# Reviewing antibody variants against a phage tail assembly chaperone

Target sequence: MSYLEQIKSLKFKISKVTVDGVDFYLRELSGKARIDFENEKDLQLRVLKMMHASLCDADGNLTEKPEDFNAFMESVPNKVLNALVNAFSALNITSETSLKN

Starting antibody Fv: VH: EVQLVQSGAEVKKPGSSVKVSCKASGGYFKLSIISWVRQAPGQGLEWMGAIIINEGKTNYAQKFQGRVTITADESTSTAYMELSSLRSEDTAVYYCARRIFLTYPLAYWGQGTLVTVSS VL: NFMLTQPHSVSESPGKTVTISCTRSSGSIGSRHVQWYQQRPGSAPTTVIYEDSGRFSGVPDRFSGSIDSSSNSASLTISGLKTEDEADYYCQSVDKGSLYYVFGGGTKLTVL

The two are predicted to dock like this:
Amino acid sequence: MSYLEQIKSLKFKISKVTVDGVDFYLRELSGKARIDFENEKDLQLRVLKMMHASLCDADGNLTEKPEDFNAFMESVPNKVLNALVNAFSALNITSETSLKN
Amino acid sequence: EVQLVQSGAEVKKPGSSVKVSCKASGGYFKLSIISWVRQAPGQGLEWMGAIIINEGKTNYAQKFQGRVTITADESTSTAYMELSSLRSEDTAVYYCARRIFLTYPLAYWGQGTLVTVSS
Amino acid sequence: NFMLTQPHSVSESPGKTVTISCTRSSGSIGSRHVQWYQQRPGSAPTTVIYEDSGRFSGVPDRFSGSIDSSSNSASLTISGLKTEDEADYYCQSVDKGSLYYVFGGGTKLTVL
Repeated sequence: MSYLEQIKSLKFKISKVTVDGVDFYLRELSGKARIDFENEKDLQLRVLKMMHASLCDADGNLTEKPEDFNAFMESVPNKVLNALVNAFSALNITSETSLKN
Repeated sequence: EVQLVQSGAEVKKPGSSVKVSCKASGGYFKLSIISWVRQAPGQGLEWMGAIIINEGKTNYAQKFQGRVTITADESTSTAYMELSSLRSEDTAVYYCARRIFLTYPLAYWGQGTLVTVSS
Repeated sequence: NFMLTQPHSVSESPGKTVTISCTRSSGSIGSRHVQWYQQRPGSAPTTVIYEDSGRFSGVPDRFSGSIDSSSNSASLTISGLKTEDEADYYCQSVDKGSLYYVFGGGTKLTVL
């Protein structure tokens, strides 16, 4: 079995988000995604760019290119963006080392 | 663009409680981890605790465990810190500060709320 | 659990360079990112350095941050000192995987 076949057996978590009957999918961040956005000094913008890069199809194949971020942000209704932000946060919370009460 | 506006100054008696509000505007409140940091007159910054807005989970510094309660209301984009059993040494300026999920700095700070505890 | 130790005060003349140290008591300074905050009198703190050496938005390039593993410390360096730099400076790091914030005791910078 090639390493490519072994990598395909690795599972990223995928989250489905439905807004007004339209389905969106987010994939768990890869180790590379964090590094790709280190140059963005606006920290909120950095996280939004990470979220955009996590958009995928139902099978977990990433669908967005970094150069499309501005167009995406201009075209997405705020209720959709808020739902995606919520799901992105929940999907990646383990990388944040959870707080305990 | 991101702003944190806190409630006004308070004067309290020993043994009472205070609840300070912190309203966030701009950005995405669900991405926030809101910390509360206090500063006694002439003293340094002291981290009290935080809430992860998305999960509603809190973590408190051991010194304040049992006396502090941090909550949030997502519908108003407002976090709250309540400190009970007040003593004179709790006189301080109380700041809320916002960290963005997956980052570390307290990037945005409220203006501070003076709480004076006197008999 | 660790402490971050800063000098209580430092002073230097306008145009000169000052370095403020932040020494970690246990564990490696490099194991977690260090942030630096500036607090002018009567004002809330603002972020100047994040992630050891990154300048926050609007911070002049005469502010720089660094890590020294041999002394187990972080440093804030301000070159070309201006009177407006007179403030209290706090280092900050994170314990237990970003759950618990630790501040240094603060350093008062006087520009004479």

The target is phage tail assembly chaperone protein E (also designated 41 or 14) from Succinivibrionaceae, or possibly one domain of it. Antibody residues are labelled VH or VL and numbered sequentially along each chain. All structures and binding outcomes here are computed predictions, not measurements.

The site is mostly helical. In the starting model, CDR-H3 reaches from target Leu43 and Val47 across to Phe88 and Ile93. CDR-H1 lies against target Leu48, Leu81 and Val85, and CDR-H2 against Ser89 and Ile93. VL contributes a salt bridge to target Arg46.

## 1. VH A107E

Predicted engagement of the target by the VH A107E variant is about unchanged. Alanine at this CDR-H3 position has no consistent partner, while glutamate reaches target Leu43. A leucine offers the new charge nothing to pair with, which may limit the contact's value. The starting sequence remains the working design.

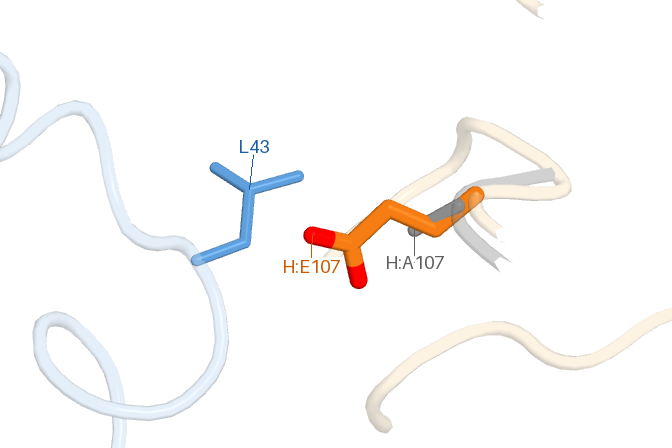
VH A107E beside target Leu43, with the old side chain gray, the new one orange and the target blue. Throughout, dashed lines are the polar contacts of just the one model drawn; the description keeps to bonds found in a majority of the models.

## 2. VL L99T

The VL L99T swap seems to do little to predicted binding. In CDR-L3, leucine rests against target Thr97, and the smaller threonine against Glu96. VH Ile52 also loses touch with target Ile93. A large hydrophobic side chain appears unnecessary at VL 99, but the swap is not kept.

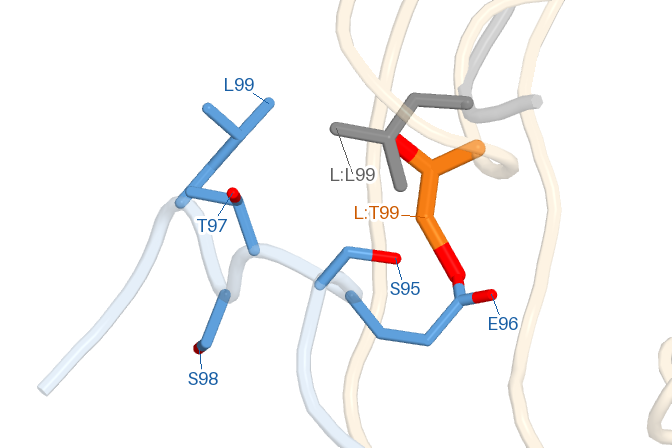
VL L99T with target residues Ser95 through Leu99.

## 3. VH T58N

With VH T58N, the modelled complex seems about as tightly bound. Neither polar side chain makes lasting contact with the target from this CDR-H2 position, which fits the result. The working design keeps threonine.

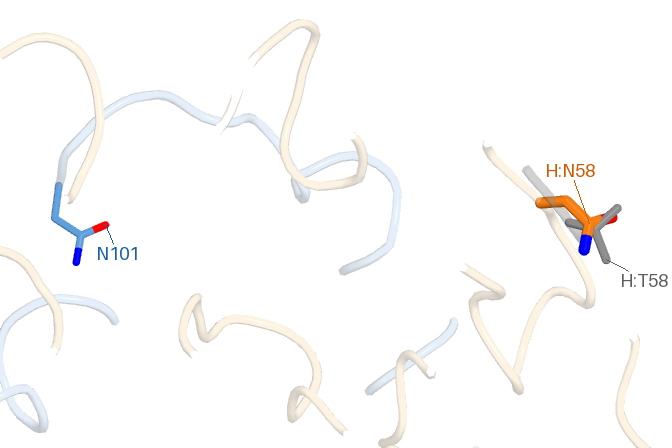
VH T58N with target Asn101.

## 4. VH I52Y/VL E51W

Predicted engagement wanes sharply with VH I52Y/VL E51W. In the working design, VH Ile52 meets target Ile93, and VL Glu51 pairs with target Arg46. The variant cannot be placed reliably, so its contacts are unknown. Losing the charge pair or crowding the interface with aromatic rings could each be responsible. Neither swap is kept.

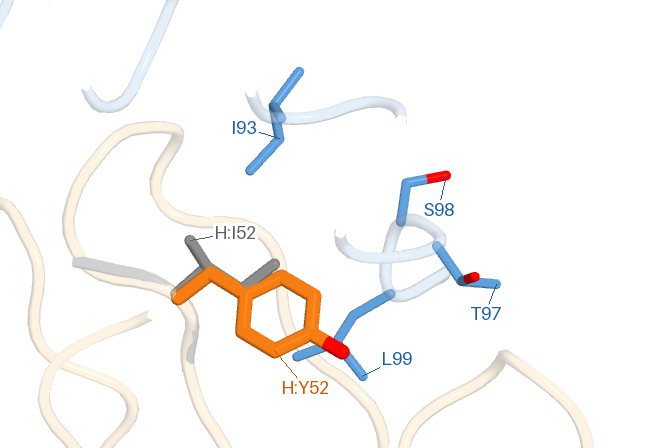
VH I52Y laid onto the earlier pose, with target Ile93, Thr97, Ser98 and Leu99.

## 5. VL G54N

The VL G54N swap is predicted to help binding. Glycine in CDR-L2 makes no stable contact, whereas asparagine hydrogen-bonds to target Lys41, a plausible source of the gain because an amide oxygen suits a lysine donor. Elsewhere, VL Arg32 bonds to the backbone of target Leu99, VL His33 meets target Asn101, and VL Ser98 forms a backbone-to-backbone bond with target Glu96. This variant becomes the working design.

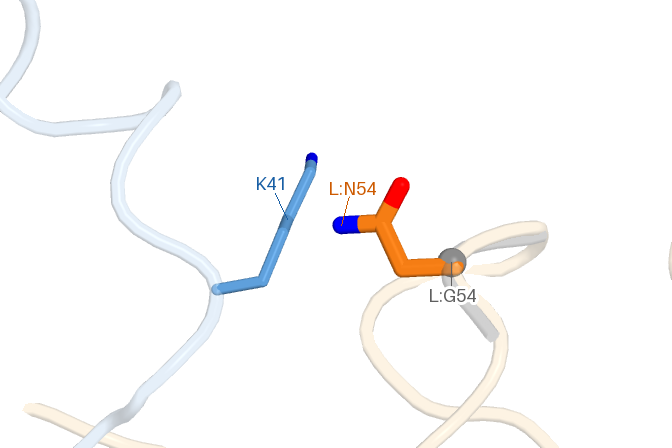
VL G54N with target Lys41.

## 6. VH Y28D

With VH Y28D, the modelled complex seems far more loosely bound. The CDR-H1 tyrosine covers target Leu48 and Leu81. No dependable pose emerges for aspartate, but a short, charged side chain is probably a poor substitute for a ring on this hydrophobic patch. Tyrosine stays.

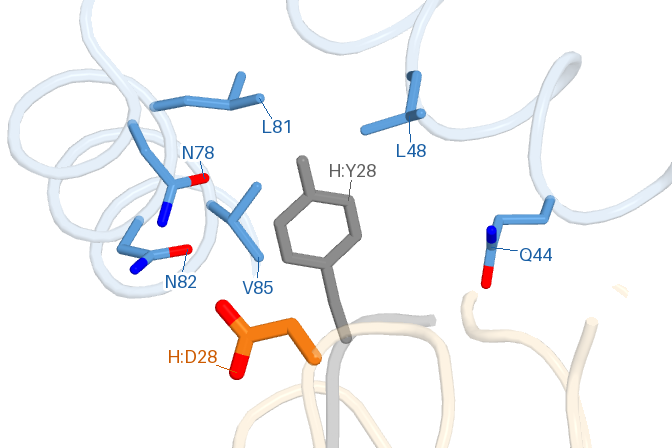
VH Y28D laid onto the earlier pose, with target residues including Gln44, Leu48, Leu81 and Val85.

## 7. VL N54Q

Predicted engagement by the VL N54Q variant holds about level. Glutamine preserves the hydrogen bond to target Lys41, although the three other contacts gained in trial 5 disappear. This suggests that the amide matters more than those contacts at this stage. The working design retains asparagine.

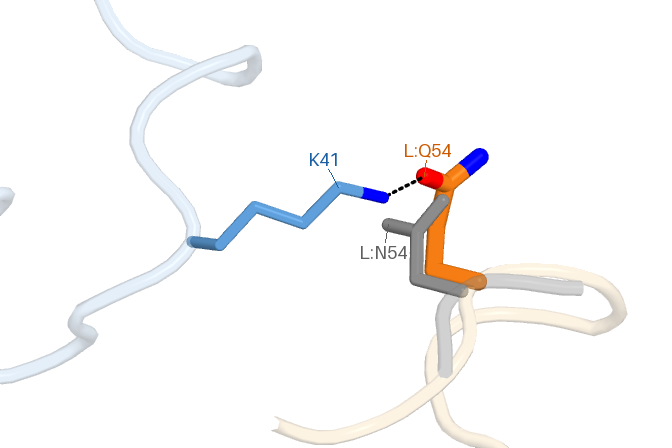
VL N54Q with target Lys41.

## 8. VH P105I

The VH P105I swap is predicted to hurt binding badly. Proline sits against target Leu43, and the isoleucine variant has no trustworthy placement. Both residues are nonpolar, so the loss may reflect proline's compact shape or its restraint of the CDR-H3 backbone. Proline stays.

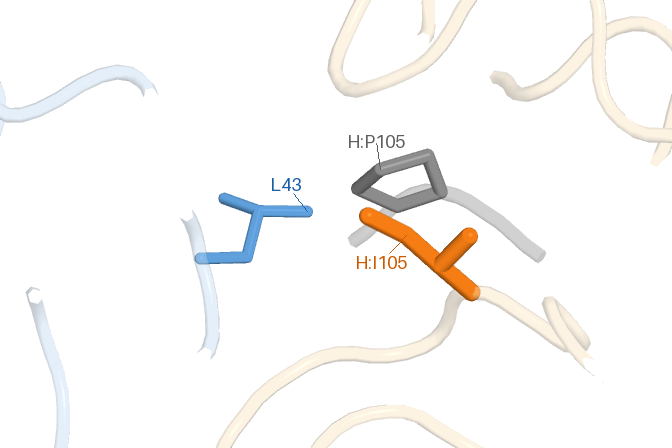
VH P105I with target Leu43.

## 9. VL E51Y/N54Q

With VL E51Y/N54Q, the complex is expected to be much more loosely bound. Beforehand, VL Glu51 pairs with target Arg46 and VL Asn54 bonds to target Lys41. The new contacts are uncertain. Since N54Q alone is tolerated, E51Y is the likely cause, plausibly because tyrosine cannot supply the negative charge. Both swaps are dropped.

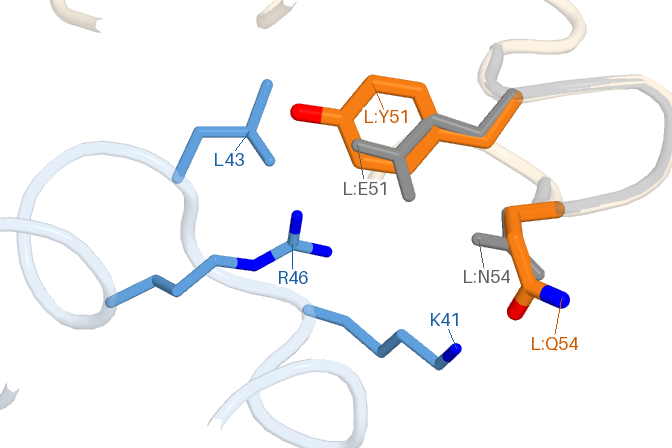
VL E51Y/N54Q laid onto the earlier pose, with target Lys41, Leu43 and Arg46.

## 10. VH E55Q

Predicted engagement by the VH E55Q variant intensifies greatly. The CDR-H2 glutamate touches only target Ile93. Glutamine keeps that contact, adds Ser89 and Ala90, and hydrogen-bonds to the backbone of Asn86. A neutral amide can donate a hydrogen bond and costs less to bury than a carboxylate, which probably suits this uncharged stretch of helix.

CDR-H1 adjusts too: VH Tyr28 bonds to target Asn82 and leaves Leu48, while VH Lys30 meets target Asn82 and Val85. VH Asn54 loses its packing against target Ser89, and VL Arg32 its bond to target Leu99. The swap joins the working design.

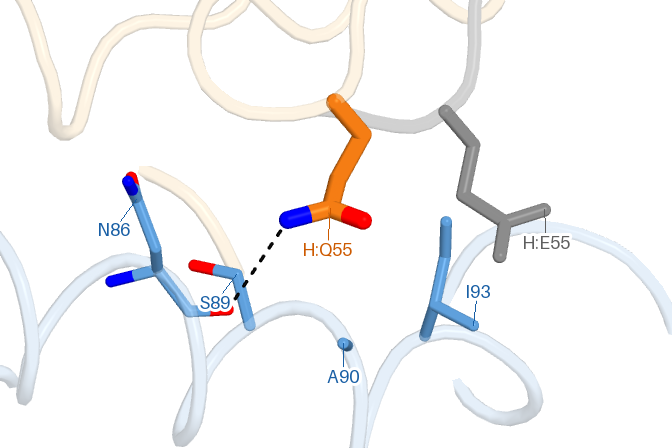
VH E55Q with target Asn86, Ser89, Ala90 and Ile93.

## 11. VH L102W/Y104H

The VH L102W/Y104H pair seems to hurt predicted binding severely. VH Leu102 lies against target Phe88 and makes a backbone hydrogen bond to Glu96, while VH Tyr104 only grazes target Lys100. The variant's placement is unresolved. Tryptophan may be too bulky for the leucine's space, though a cost from histidine cannot be excluded. Neither is kept.

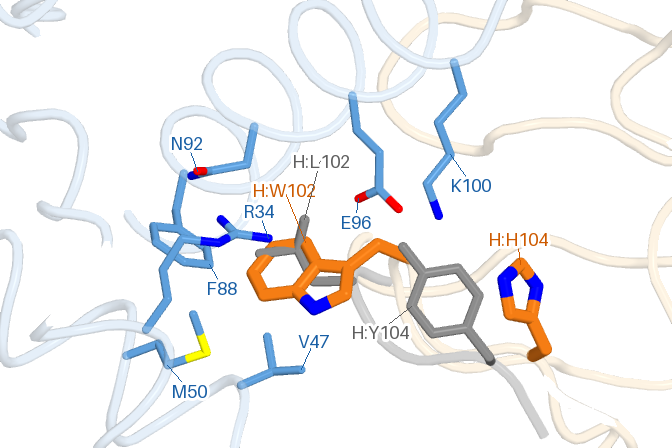
VH L102W/Y104H with target residues including Met50, Phe88, Glu96 and Lys100.

## 12. VH Y28E/L102D

With VH Y28E/L102D, the modelled complex seems far less tightly bound. VH Tyr28 normally covers target Leu81 and Val85 and bonds to Asn82, with a backbone bond to Gln44. VH Leu102 contacts target Phe88 and Glu96. No reliable pose shows the replacements, but each brings a charge to a hydrophobic contact, and either could explain the loss. The working design is unchanged.

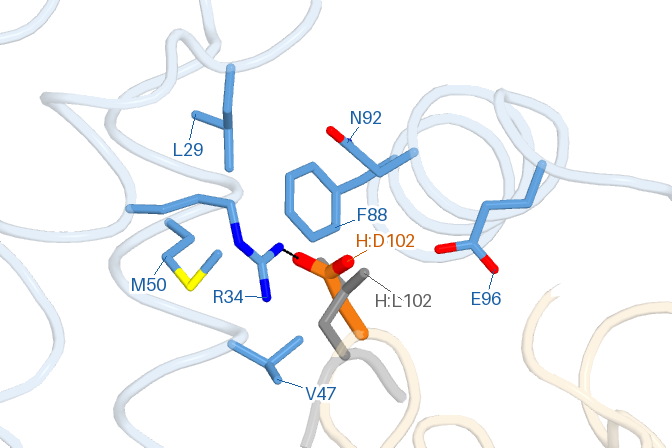
VH L102D with target residues including Arg34, Val47, Met50 and Phe88.

## 13. VH F101M/VL N54L

Predicted engagement persists largely unchanged with VH F101M/VL N54L. The CDR-H3 phenylalanine touches target Ser89, Asn92, Ile93 and Glu96. Methionine keeps Ser89 and Ile93 and trades the others for Val47 and Phe88, apparently offering comparable nonpolar packing. Among nearby shifts, VH Gln55 moves its hydrogen bond from target Asn86 to Ser89.

VL Asn54 no longer holds target Lys41 steadily in the working design, and leucine finds no partner either, which may explain why the amide now seems dispensable. The pair is not adopted.

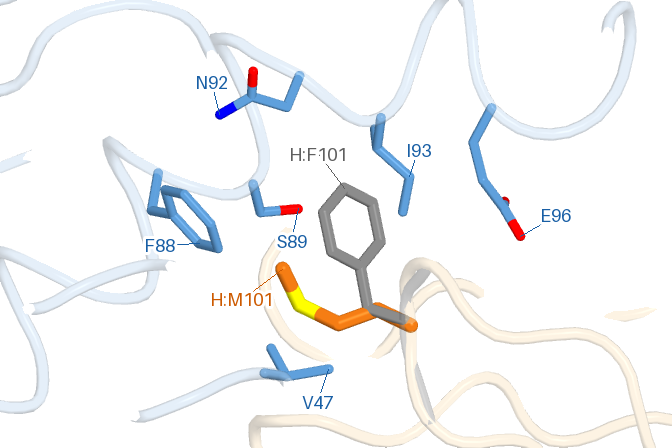
VH F101M with target Val47, Phe88, Ser89, Asn92, Ile93 and Glu96.

## 14. VH N54S/A107E

The VH N54S/A107E pair is predicted to help binding. In CDR-H2, serine hydrogen-bonds to target Ser89 just as asparagine does, and VH Glu107 adds a contact with target Leu43 that alanine lacks. A107E alone does little in trial 1, hinting at a role for the smaller serine. However, the background differs and N54S is untested alone, so the contacts leave the cause open. Both swaps enter the working design.

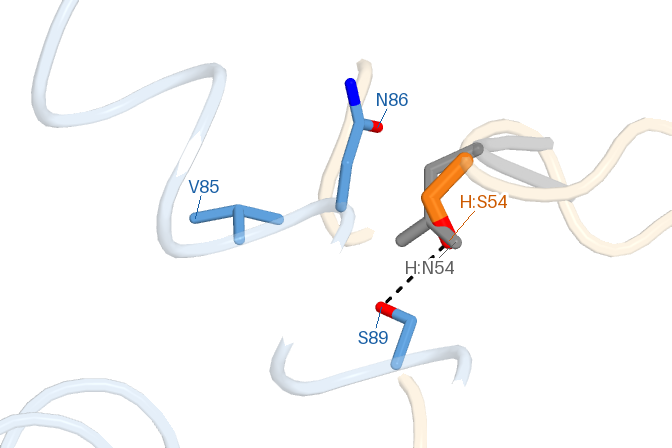
VH N54S with target Val85, Asn86 and Ser89.

## 15. VH F101Q

With VH F101Q, the modelled complex seems much more loosely bound. Phenylalanine now nestles against target Phe88, Ser89 and Ile93, and glutamine replaces all of this with a hydrogen bond to Ser89. Given the apparent tolerance of methionine, the likely need is nonpolar surface, aromatic or otherwise. Phenylalanine stays.

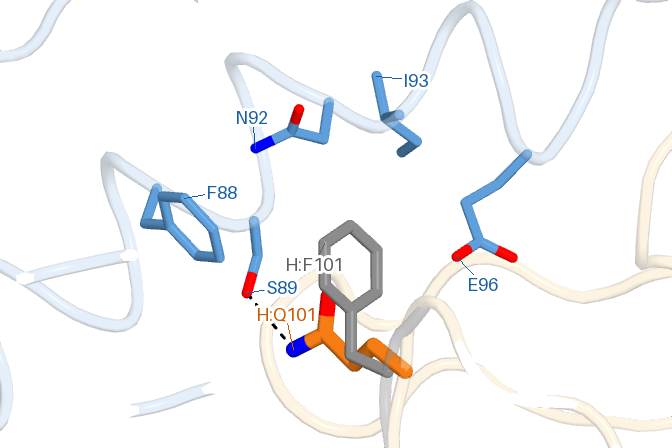
VH F101Q with target Phe88, Ser89, Asn92, Ile93 and Glu96.

## 16. VH I100F

Predicted engagement by the VH I100F variant wanes. The CDR-H3 isoleucine fits against target Leu43, Gln44 and Val47, whereas phenylalanine misses Val47. VH Arg98 also loses its hydrogen bond to target Gln44, although VH Leu102 gains target Met50. The larger ring may displace the loop, and the swap is not kept.

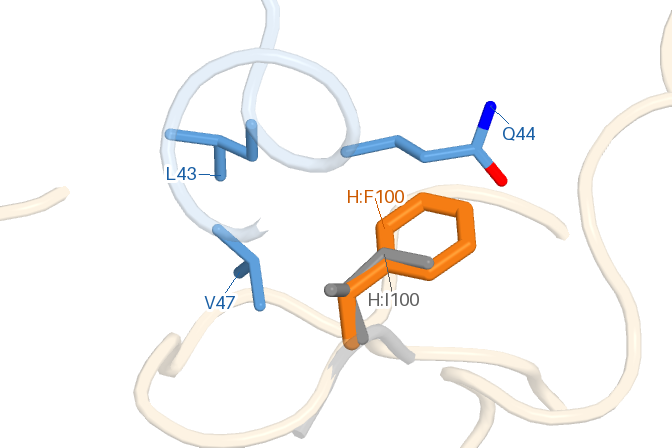
VH I100F with target Leu43, Gln44 and Val47.

## The resulting design and what the target favors

The best design overall comes from trial 14 and carries VH N54S/E55Q/A107E with VL G54N. Its predicted binding is far better than the start's, and its interface is modelled with confidence.

Final antibody Fv: VH: EVQLVQSGAEVKKPGSSVKVSCKASGGYFKLSIISWVRQAPGQGLEWMGAIIISQGKTNYAQKFQGRVTITADESTSTAYMELSSLRSEDTAVYYCARRIFLTYPLEYWGQGTLVTVSS VL: NFMLTQPHSVSESPGKTVTISCTRSSGSIGSRHVQWYQQRPGSAPTTVIYEDSNRFSGVPDRFSGSIDSSSNSASLTISGLKTEDEADYYCQSVDKGSLYYVFGGGTKLTVL

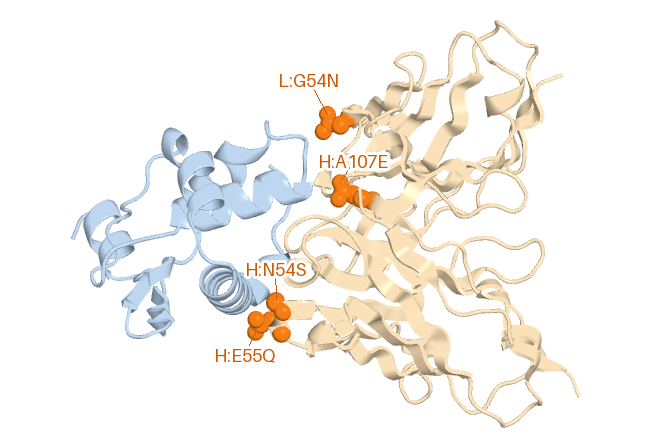
The whole final complex, with the target pale blue, the antibody pale orange and side chains that differ from the start as orange spheres.

The predictions favor a closely fitted, nonpolar CDR-H3. VH Ile100 covers target Leu43 and Val47, VH Pro105 rests on Leu43, and VH Leu102 meets Phe88. At VH 101, phenylalanine or perhaps methionine suits target Phe88 and Ile93. In CDR-H1, they favor VH Tyr28 over target Leu81 and Val85.

Around this core, they favor neutral polar groups along the target's Asn86 to Ala90 stretch, most clearly VH Gln55, with VH Ser54 supported only in combination with VH Glu107. They also favor an acid at VL 51 facing target Arg46. An amide at VL 54 can help, though its bond to target Lys41 does not persist. VH 58 and VL 99 each tolerate the one swap tried.

The models argue against an acid at VH 28 or 55, a polar replacement at VH 101, and bulkier residues at VH 100 or 105. Aromatics at VL 51 and tryptophan or aspartate at VH 102 also look unfavorable, though that evidence comes only from paired swaps.